The target is N792_12805, a bacterial protein of the UPF0225 family. The site of interest is a patch of aromatic and aliphatic side chains beside an exposed strand edge, and the binder is a nanobody.

Target sequence: MPQACPCNPSIAYAACCQPLHEGRFAAASAEALMRSRYSAYVLGLRDYLLATWHPDTRPAALDLDDSPDLRWLGLDVKRHADAGDGSAVVEFVARYKVGSTPAVRLHEVSRFARVDGRWYYLDGEFPV

Starting nanobody: QVQLQESGGGLVQPGGSLRLSCAASGFTYSINLMRWYRQAPGEEREFVAFIRLVLGIINYADSVKGRFTISRDNGKNTLYLQMNSLKPEDTAVYFCVAIDIDSRESWGQGTQVTVSS

Computed backbone of the complex, before any changes:
């Protein structure tokens, strides 16, 4: 059974985020990059997350939660707006839970910038 | 709902080290973000460091970068601040803050750090 991509259960990982994670292709859009970064969080791909972070906003450290109790429950992309000037916004909701606790809703509006033909994650904010 | 207790403060010489702890209890599963702030007498409260839990994103104020390290224990209920190469200007009350998924803040009572020769 081919493994579904974490970012979209209707698509095999090998046909969705895996080529991006393996460095065979750059993400074609900010949305594709955002989806690949969600999948990278699910799969624990720390180096991919750091490599796709814009250098100006890259965090000082990334200490991913490697607990076996952490379970990602899915991703819902709400909107994607490409301004056409090398900037874009993606709004999404990701859900996760830790152990037997209630599911947590991670709602973010993420900003992206294109530099030398490649998309990078800048930062995000929670809508109030 | 969330209670925070800082500890580990004290008097230390310039160049010394301290490790602060922030123990969280109560309904801790909804905490999204934890921060350290500090406040010197007569000064405004200053951001020091944060960690976004689960996502693991860590950042520092420029004034402490390279000297301070934020971390957490296996259970994720205790936040640490390792402070190295301490300077007199680091003297302050240090506060731990937890911010839940509904943006509600819980503050600790603070712990005094004094850097003096």
């Amino acid at each position: 059974m081919p493994q579904a991509c974490p970012c979209n259960p209707s698509i095999a990982y090998a046909a969705c985020c895996q080529p991006l994670h393996e460095g065979r292709f750059a993400a074609a859009s900010a949305e594709a990059l955002m989806r690949s970064r969600y999948s990278a969080y699910v799969l624990g791909l720390r180096d991919y997350l750091l490599a796709t972070w814009h250098p100006d906003t890259r965090p000082a450290a990334l200490d991913l939660d490697d607990s076996p109790d952490l379970r990602w429950l899915g991703l819902d992309v709400k909107r994607h707006a490409d301004a056409g000037d090398g900037s874009a916004v993606v709004e999404f909701v990701a859900r996760y839970k830790v152990g037997s606790t209630p599911a947590v809703r991670l709602h973010e509006v993420s900003r992206f910038a294109r530099v030398d033909g490649r998309w990078y994650y800048l930062d995000g904010e929670f809508p109030v | 709902q969330v209670q925070l207790q800082e500890s580990g403060g004290g008097l230390v010489q310039p160049g010394g080290s301290l490790r602060l702890s922030c123990a969280a209890s109560g309904f801790t599963y909804s905490i999204n973000l934890m921060r350290w702030y500090r406040q010197a007498p007569g000064e405004e409260r200053e951001f020091v460091a944060f960690i976004r839990l689960v996502l693991g994103i860590i950042n520092y104020a420029d004034s402490v970068k390279g000297r301070f390290t934020i971390s957490r224990d296996n259970g994720k209920n205790t936040l640490y601040l390792q402070m190295n190469s301490l300077k007199p200007e680091d003297t302050a009350v240090y506060f731990c803050v937890a911010i839940d998924i509904d943006s509600r803040e819980s503050w600790g009572q603070g712990t005094q750090v004094t850097v003096s020769s």

Every structure and binding effect here is a prediction from modelled interfaces, not a measurement. Numbering runs sequentially along each chain, with no antibody scheme.

At the start, the binder's CDR2 makes most of the contacts. Its V54, L55 and I57 cover hydrophobic target residues including Y41, W53 and W72, while its G56 and I58 form backbone hydrogen bonds along the strand edge. Each candidate is compared with the baseline, meaning the best design so far, and all mutations are in the binder.

The first candidate combines L53I, at a CDR2 position with no steady target contact, and I101S in CDR3, where isoleucine rests against target V104. Modelled in complex with the target, this variant is seemingly a weaker binder. I53 stays unengaged, and S101 only grazes target V104 and R105. Lost hydrophobic contact may be the cost, though either mutation could be responsible.

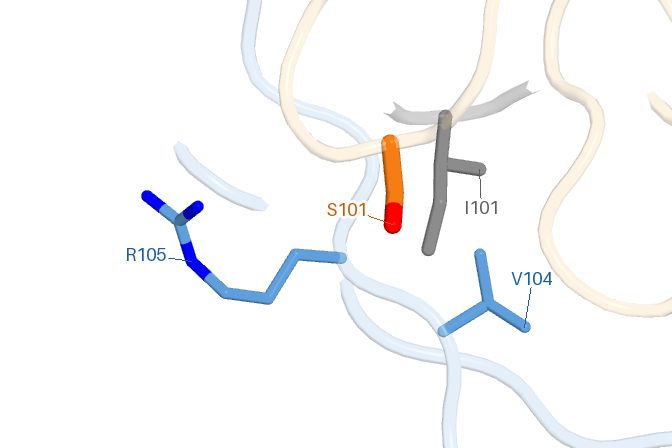
I101S beside target V104 and R105, with the old side chain gray, the new one orange and target residues blue. These views use one predicted model apiece and draw its polar contacts as dashes; some don't hold up in repeat predictions, and the text doesn't count them.

N32L replaces a CDR1 asparagine that has no regular partner on the target. It is predicted to weaken binding greatly. No reliable pose emerges, so there are no contacts to explain why.

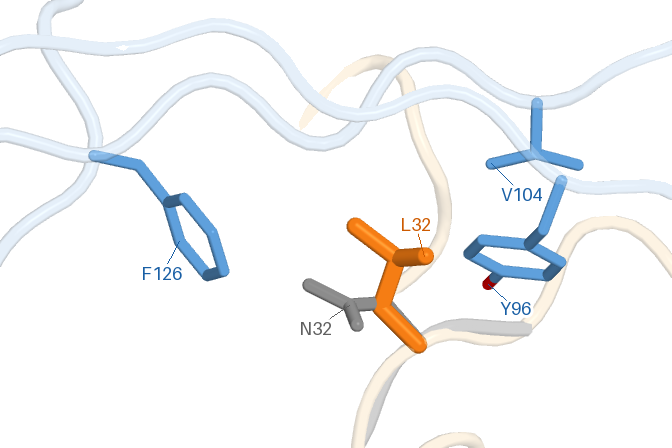
N32L laid onto the baseline pose, near target Y96, V104 and F126.

Next, N32L is paired with T28V, also in CDR1, where neither original residue holds a steady contact. With both applied, predicted binding is sharply reduced. The pose is again uncertain, and the valine apparently cannot compensate for the leucine.

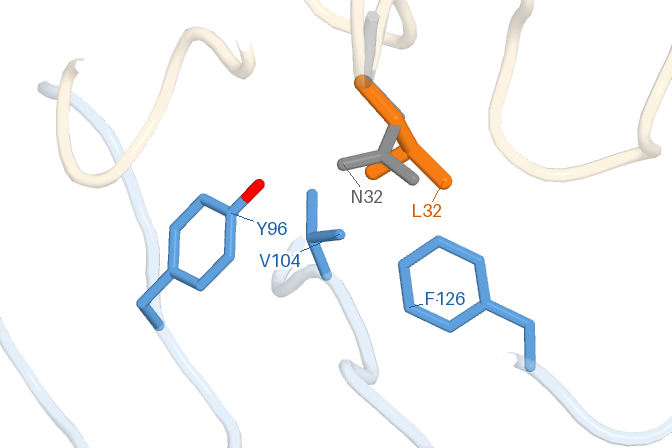
N32L from this pair, overlaid on the baseline pose with target Y96, V104 and F126.

Another pairing joins N32L with I101S, replacing the unengaged asparagine and the isoleucine on target V104. The modelled variant looks like a stronger binder and becomes the baseline. L32 and S101 both lie against V104, while binder S30 gains a hydrogen bond to target T101 and binder Y29 loses its contact there. Since N32L fares badly alone, the smaller residue at 101 may make room for the leucine.

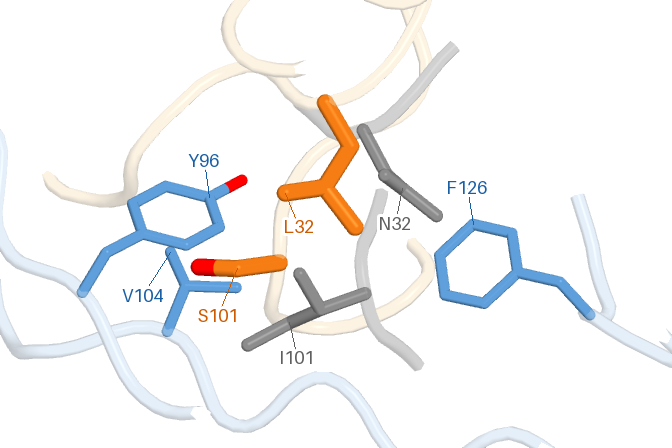
N32L and I101S with target Y96, V104 and F126.

R52F and L55M alter CDR2, where the arginine lies against target F126 and the leucine against Y41 and L106. Together they are predicted to weaken binding. F52 keeps F126, M55 keeps Y41 but trades L106 for F126, and binder L32 leaves target V104. Binder V54 gains a backbone hydrogen bond to target D65, which perhaps does not repay the disturbed packing.

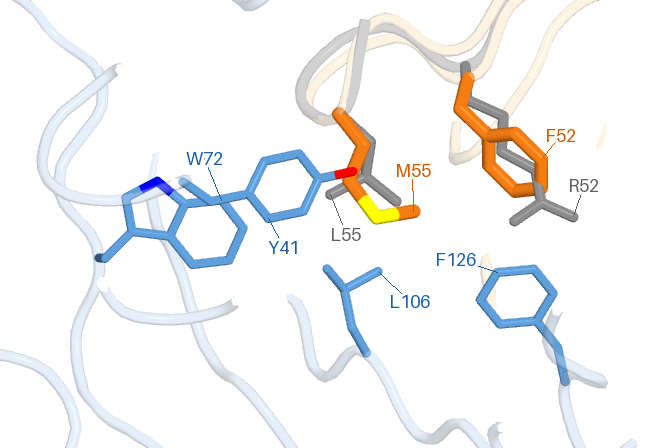
L55M and R52F among target Y41, W72, L106 and F126.

T28V now comes alone, replacing a threonine that only brushes target T101 and P102. With it applied, binding is expected to be enhanced, and it joins N32L and I101S in the baseline. V28 itself makes no steady contact. However, binder Y29 regains target T101 and binder L32 and L33 settle onto target F126, while the S30 hydrogen bond and L32's contact with V104 disappear. Exchanging a hydroxyl for a methyl probably acts indirectly, by adjusting how CDR1 sits.

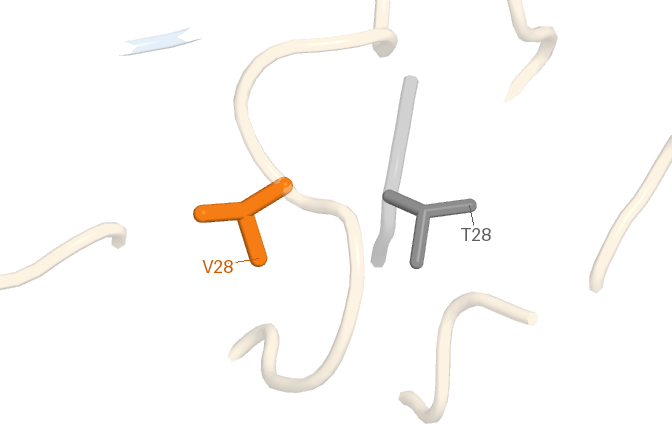
T28V with the old binder laid onto the new pose, and no target residue near enough to draw.

L33I and N59G change the leucine on target F126 and an asparagine that hydrogen-bonds to the backbone of target A60. In the modelled complex, this candidate appears to be a much weaker binder. I33 still reaches F126, but G59 hardly meets A60. The missing hydrogen bond and glycine's flexibility are plausible causes, although L33I could contribute.

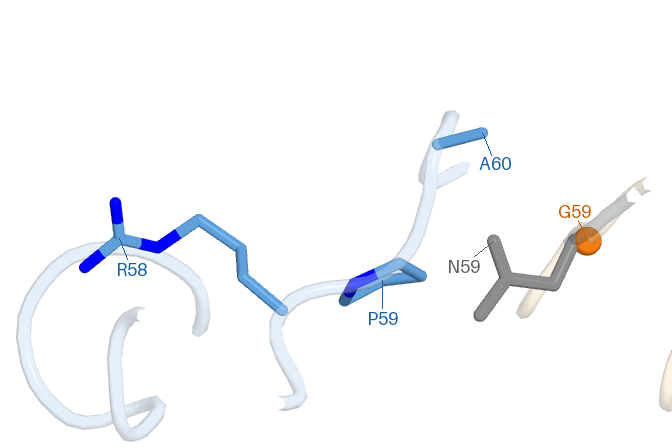
N59G beside target R58, P59 and A60.

Y29G removes the ring lying on target T101 and P102, while S101A changes a serine now just skimming V104 and R105. The pair weakens computed binding considerably. Both new residues make only glancing contacts. Binder F27 picks up target P102, but binder L32, L33 and I99 all lose target F126, suggesting a disturbance across CDR1 and CDR3.

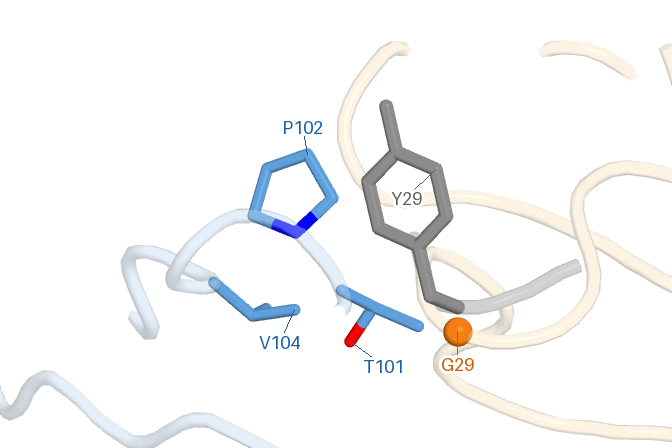
Y29G with target T101, P102 and V104.

G56F replaces the glycine whose backbone pairs with that of target D63. With this mutation, predicted binding is greatly reduced, and no dependable pose is found. Such a close backbone approach may leave no room for a ring, or may need a conformation that glycine adopts most easily.

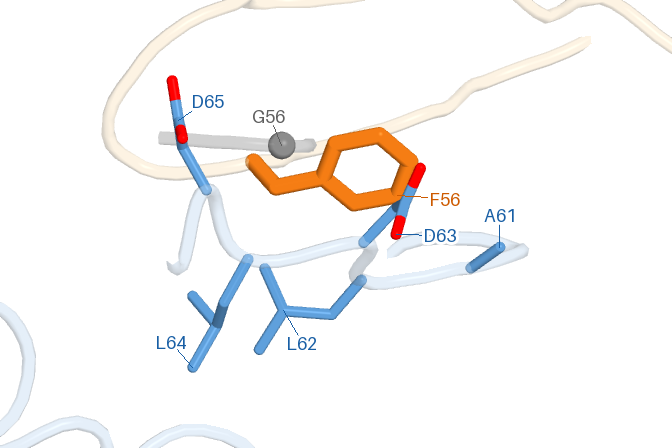
G56F placed on the baseline pose, alongside target A61 through D65.

G56S changes the same glycine, together with L55N at the leucine touching target Y41, W72 and L106. The modelled variant is seemingly a far weaker binder and cannot be placed with confidence. A polar amide would suit that greasy patch poorly, and even serine may be awkward at 56, but the two effects are not separated.

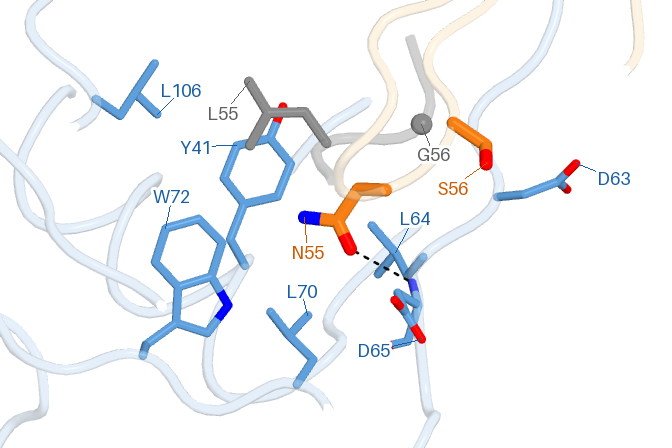
L55N and G56S with target residues including Y41, D63, W72 and L106.

L32F enlarges the leucine that now contacts target Y96 and F126. It is expected to weaken binding substantially. F32 retains only F126, and binder L33 and I99 lose their hold on that residue. The larger ring probably crowds out its neighbours.

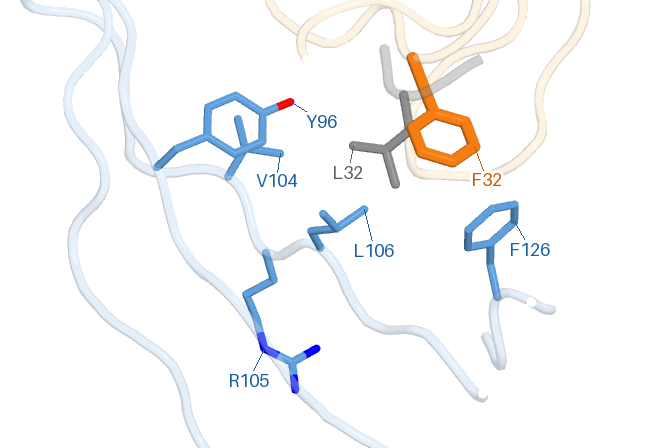
L32F among target Y96, V104, R105, L106 and F126.

Y29L and S103G replace the tyrosine on target T101 and P102 and a CDR3 serine hydrogen-bonded to the backbone of target P127. With both in place, modelled binding is reduced. L29 keeps only T101, and G103 has no lasting contact. Either loss could account for the decline.

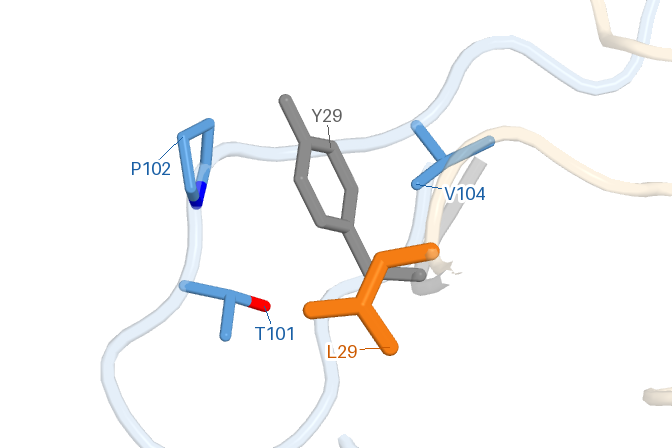
Y29L beside target T101, P102 and V104.

R52L comes with I57Y. In this baseline the arginine forms a salt bridge with target E108 and leans on F126, while the isoleucine sits against W53 and P59. The variant is predicted to be a much weaker binder. Without a trustworthy pose, one can only suspect the lost charge pair, the bulk of tyrosine, or both.

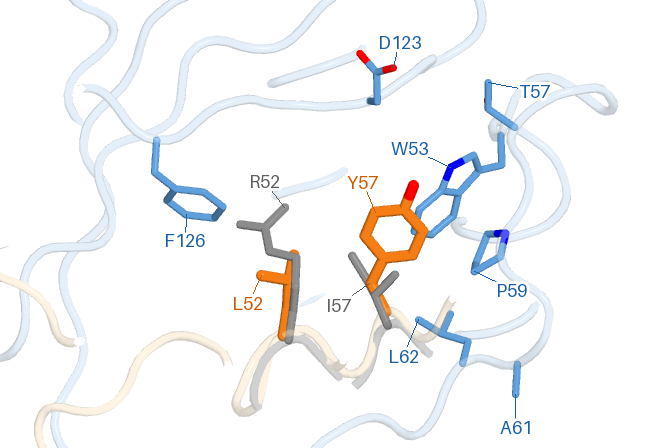
I57Y and R52L with target residues including W53, P59 and F126.

I57V trims that isoleucine on target W53 and P59, and S103R replaces the serine bonded to P127. The pair has essentially no effect on predicted binding, so the baseline stays. V57 keeps both partners, and R103 hydrogen-bonds to the backbone of target F126 and P127 while lying along them and V128. The extra contacts may be offset by the smaller valine or by the cost of ordering a long side chain.

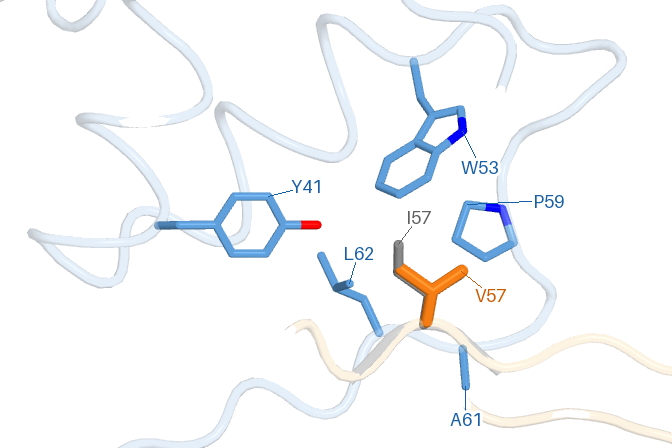
I57V among target Y41, W53, P59, A61 and L62.

L55M and G56H revisit the leucine on target Y41, W72 and L106 and the glycine paired with D63. With these applied, computed binding is much reduced. The pose shifts: M55 adds target Y38 and F92, and H56 reaches Y41, L62 and D63, but without the original backbone pairing. Binder Y29, L32 and V54 lose target P102, F126 and L70, respectively. The local gains seem to come at the expense of the wider fit.

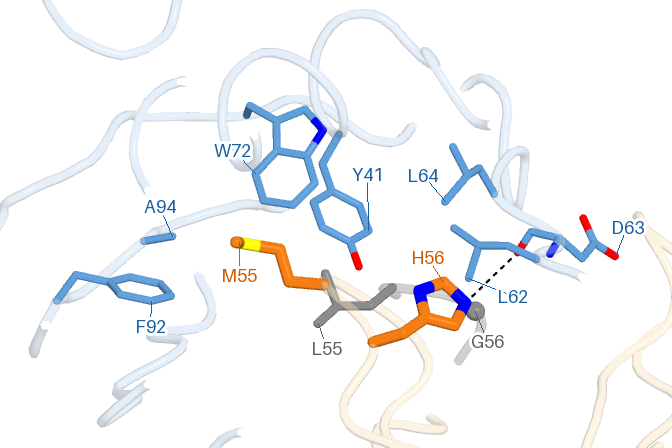
L55M and G56H with target residues including Y41, L62, D63, W72 and F92.

S30Q lengthens a CDR1 serine in faint contact with target V104. Modelled with the target, the variant seems no different as a binder and is not kept. Q30 finds no steady partner, although binder L32 gains target L106. Position 30 probably contributes little in this pose.

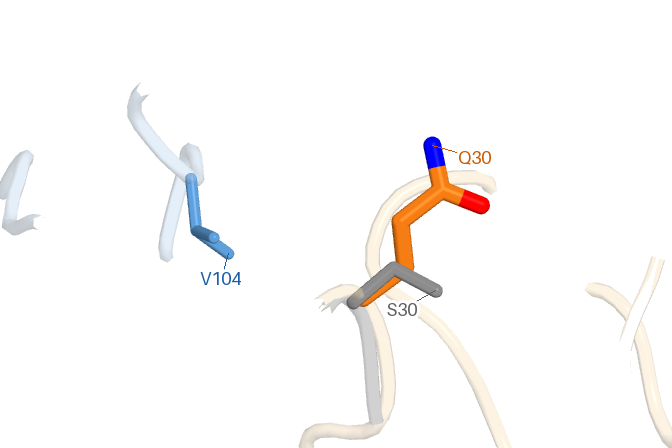
S30Q near target V104.

R52K and I58E change the arginine on target E108 and F126, and an isoleucine that covers A61 and pairs with the backbone of A60 and A61. They are predicted to weaken binding severely. K52 preserves both contacts and adds a hydrogen bond to the backbone of target G124. E58, however, merely grazes target P59, and binder L55, G56 and I57 lose target W72, D63 and P59, respectively. This suggests that glutamate unsettles the strand pairing, though neither mutation is tested alone.

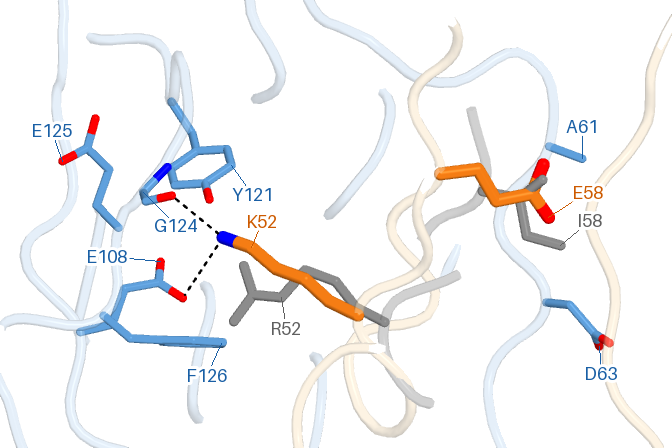
R52K and I58E with target residues including A61, D63, E108, G124 and F126.

L32V shrinks the leucine on target Y96 and F126, while L55F enlarges the one on Y41, W72 and L106. With the two applied, binding is expected to be reduced. F55 keeps the same partners, V32 exchanges Y96 for L106, and binder I99 loses target F126. Since both replacements are hydrophobic, shape is the likely issue.

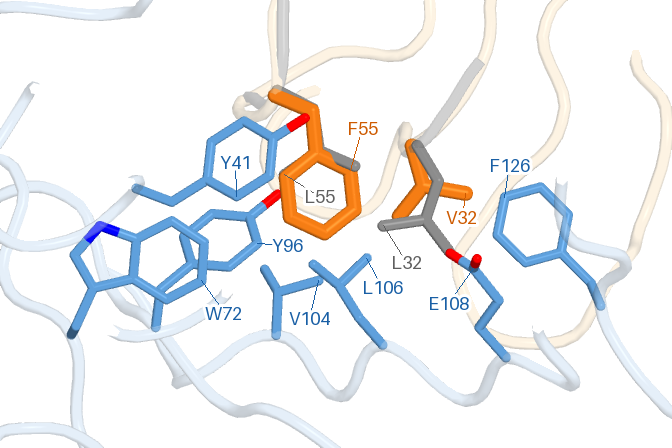
L55F and L32V with target residues including Y41, W72, Y96, L106 and F126.

The best design overall carries T28V, N32L and S101 in place of I101. Its interface is modelled with confidence, and it is predicted to bind far better than the starting nanobody.

Final sequence: QVQLQESGGGLVQPGGSLRLSCAASGFVYSILLMRWYRQAPGEEREFVAFIRLVLGIINYADSVKGRFTISRDNGKNTLYLQMNSLKPEDTAVYFCVAIDSDSRESWGQGTQVTVSS

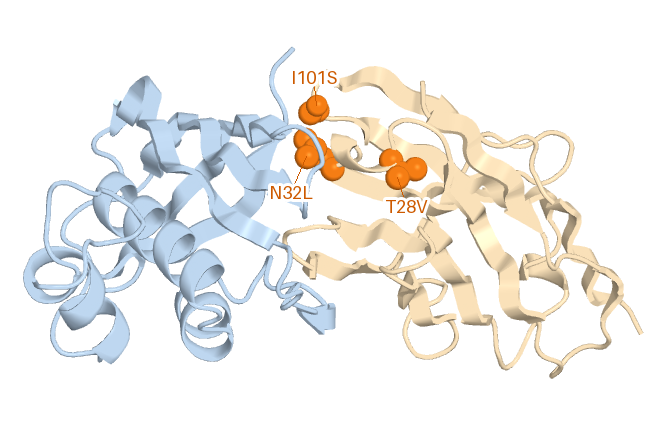
The whole final complex, with the target pale blue, the binder pale orange and the mutated side chains as orange spheres.

For this target, the predictions favor a CDR2 that pairs with the exposed backbone at A60, A61 and D63. On the binder, that means keeping glycine at 56, strand-friendly isoleucine at 58 and hydrogen-bonding asparagine at 59. Medium aliphatic side chains at 54, 55 and 57 suit the patch around target Y41, W53 and W72, with valine apparently tolerated at 57. Arginine at 52 offers both a charge for target E108 and a surface for F126.

They also favor gathering binder L32, L33 and I99 around target F126, with binder Y29 over target T101 and P102. Leucine at 32 helps when paired with a small residue at 101, and valine at 28 appears to support that arrangement indirectly. Avoid aromatic bulk at 32 or 56, and be wary of polar residues at 55 or 58 and glycine at 29 or 59, although those appear only in double mutants. Extra contacts at one position bring no predicted benefit when they cost the strand pairing or the shared packing on F126.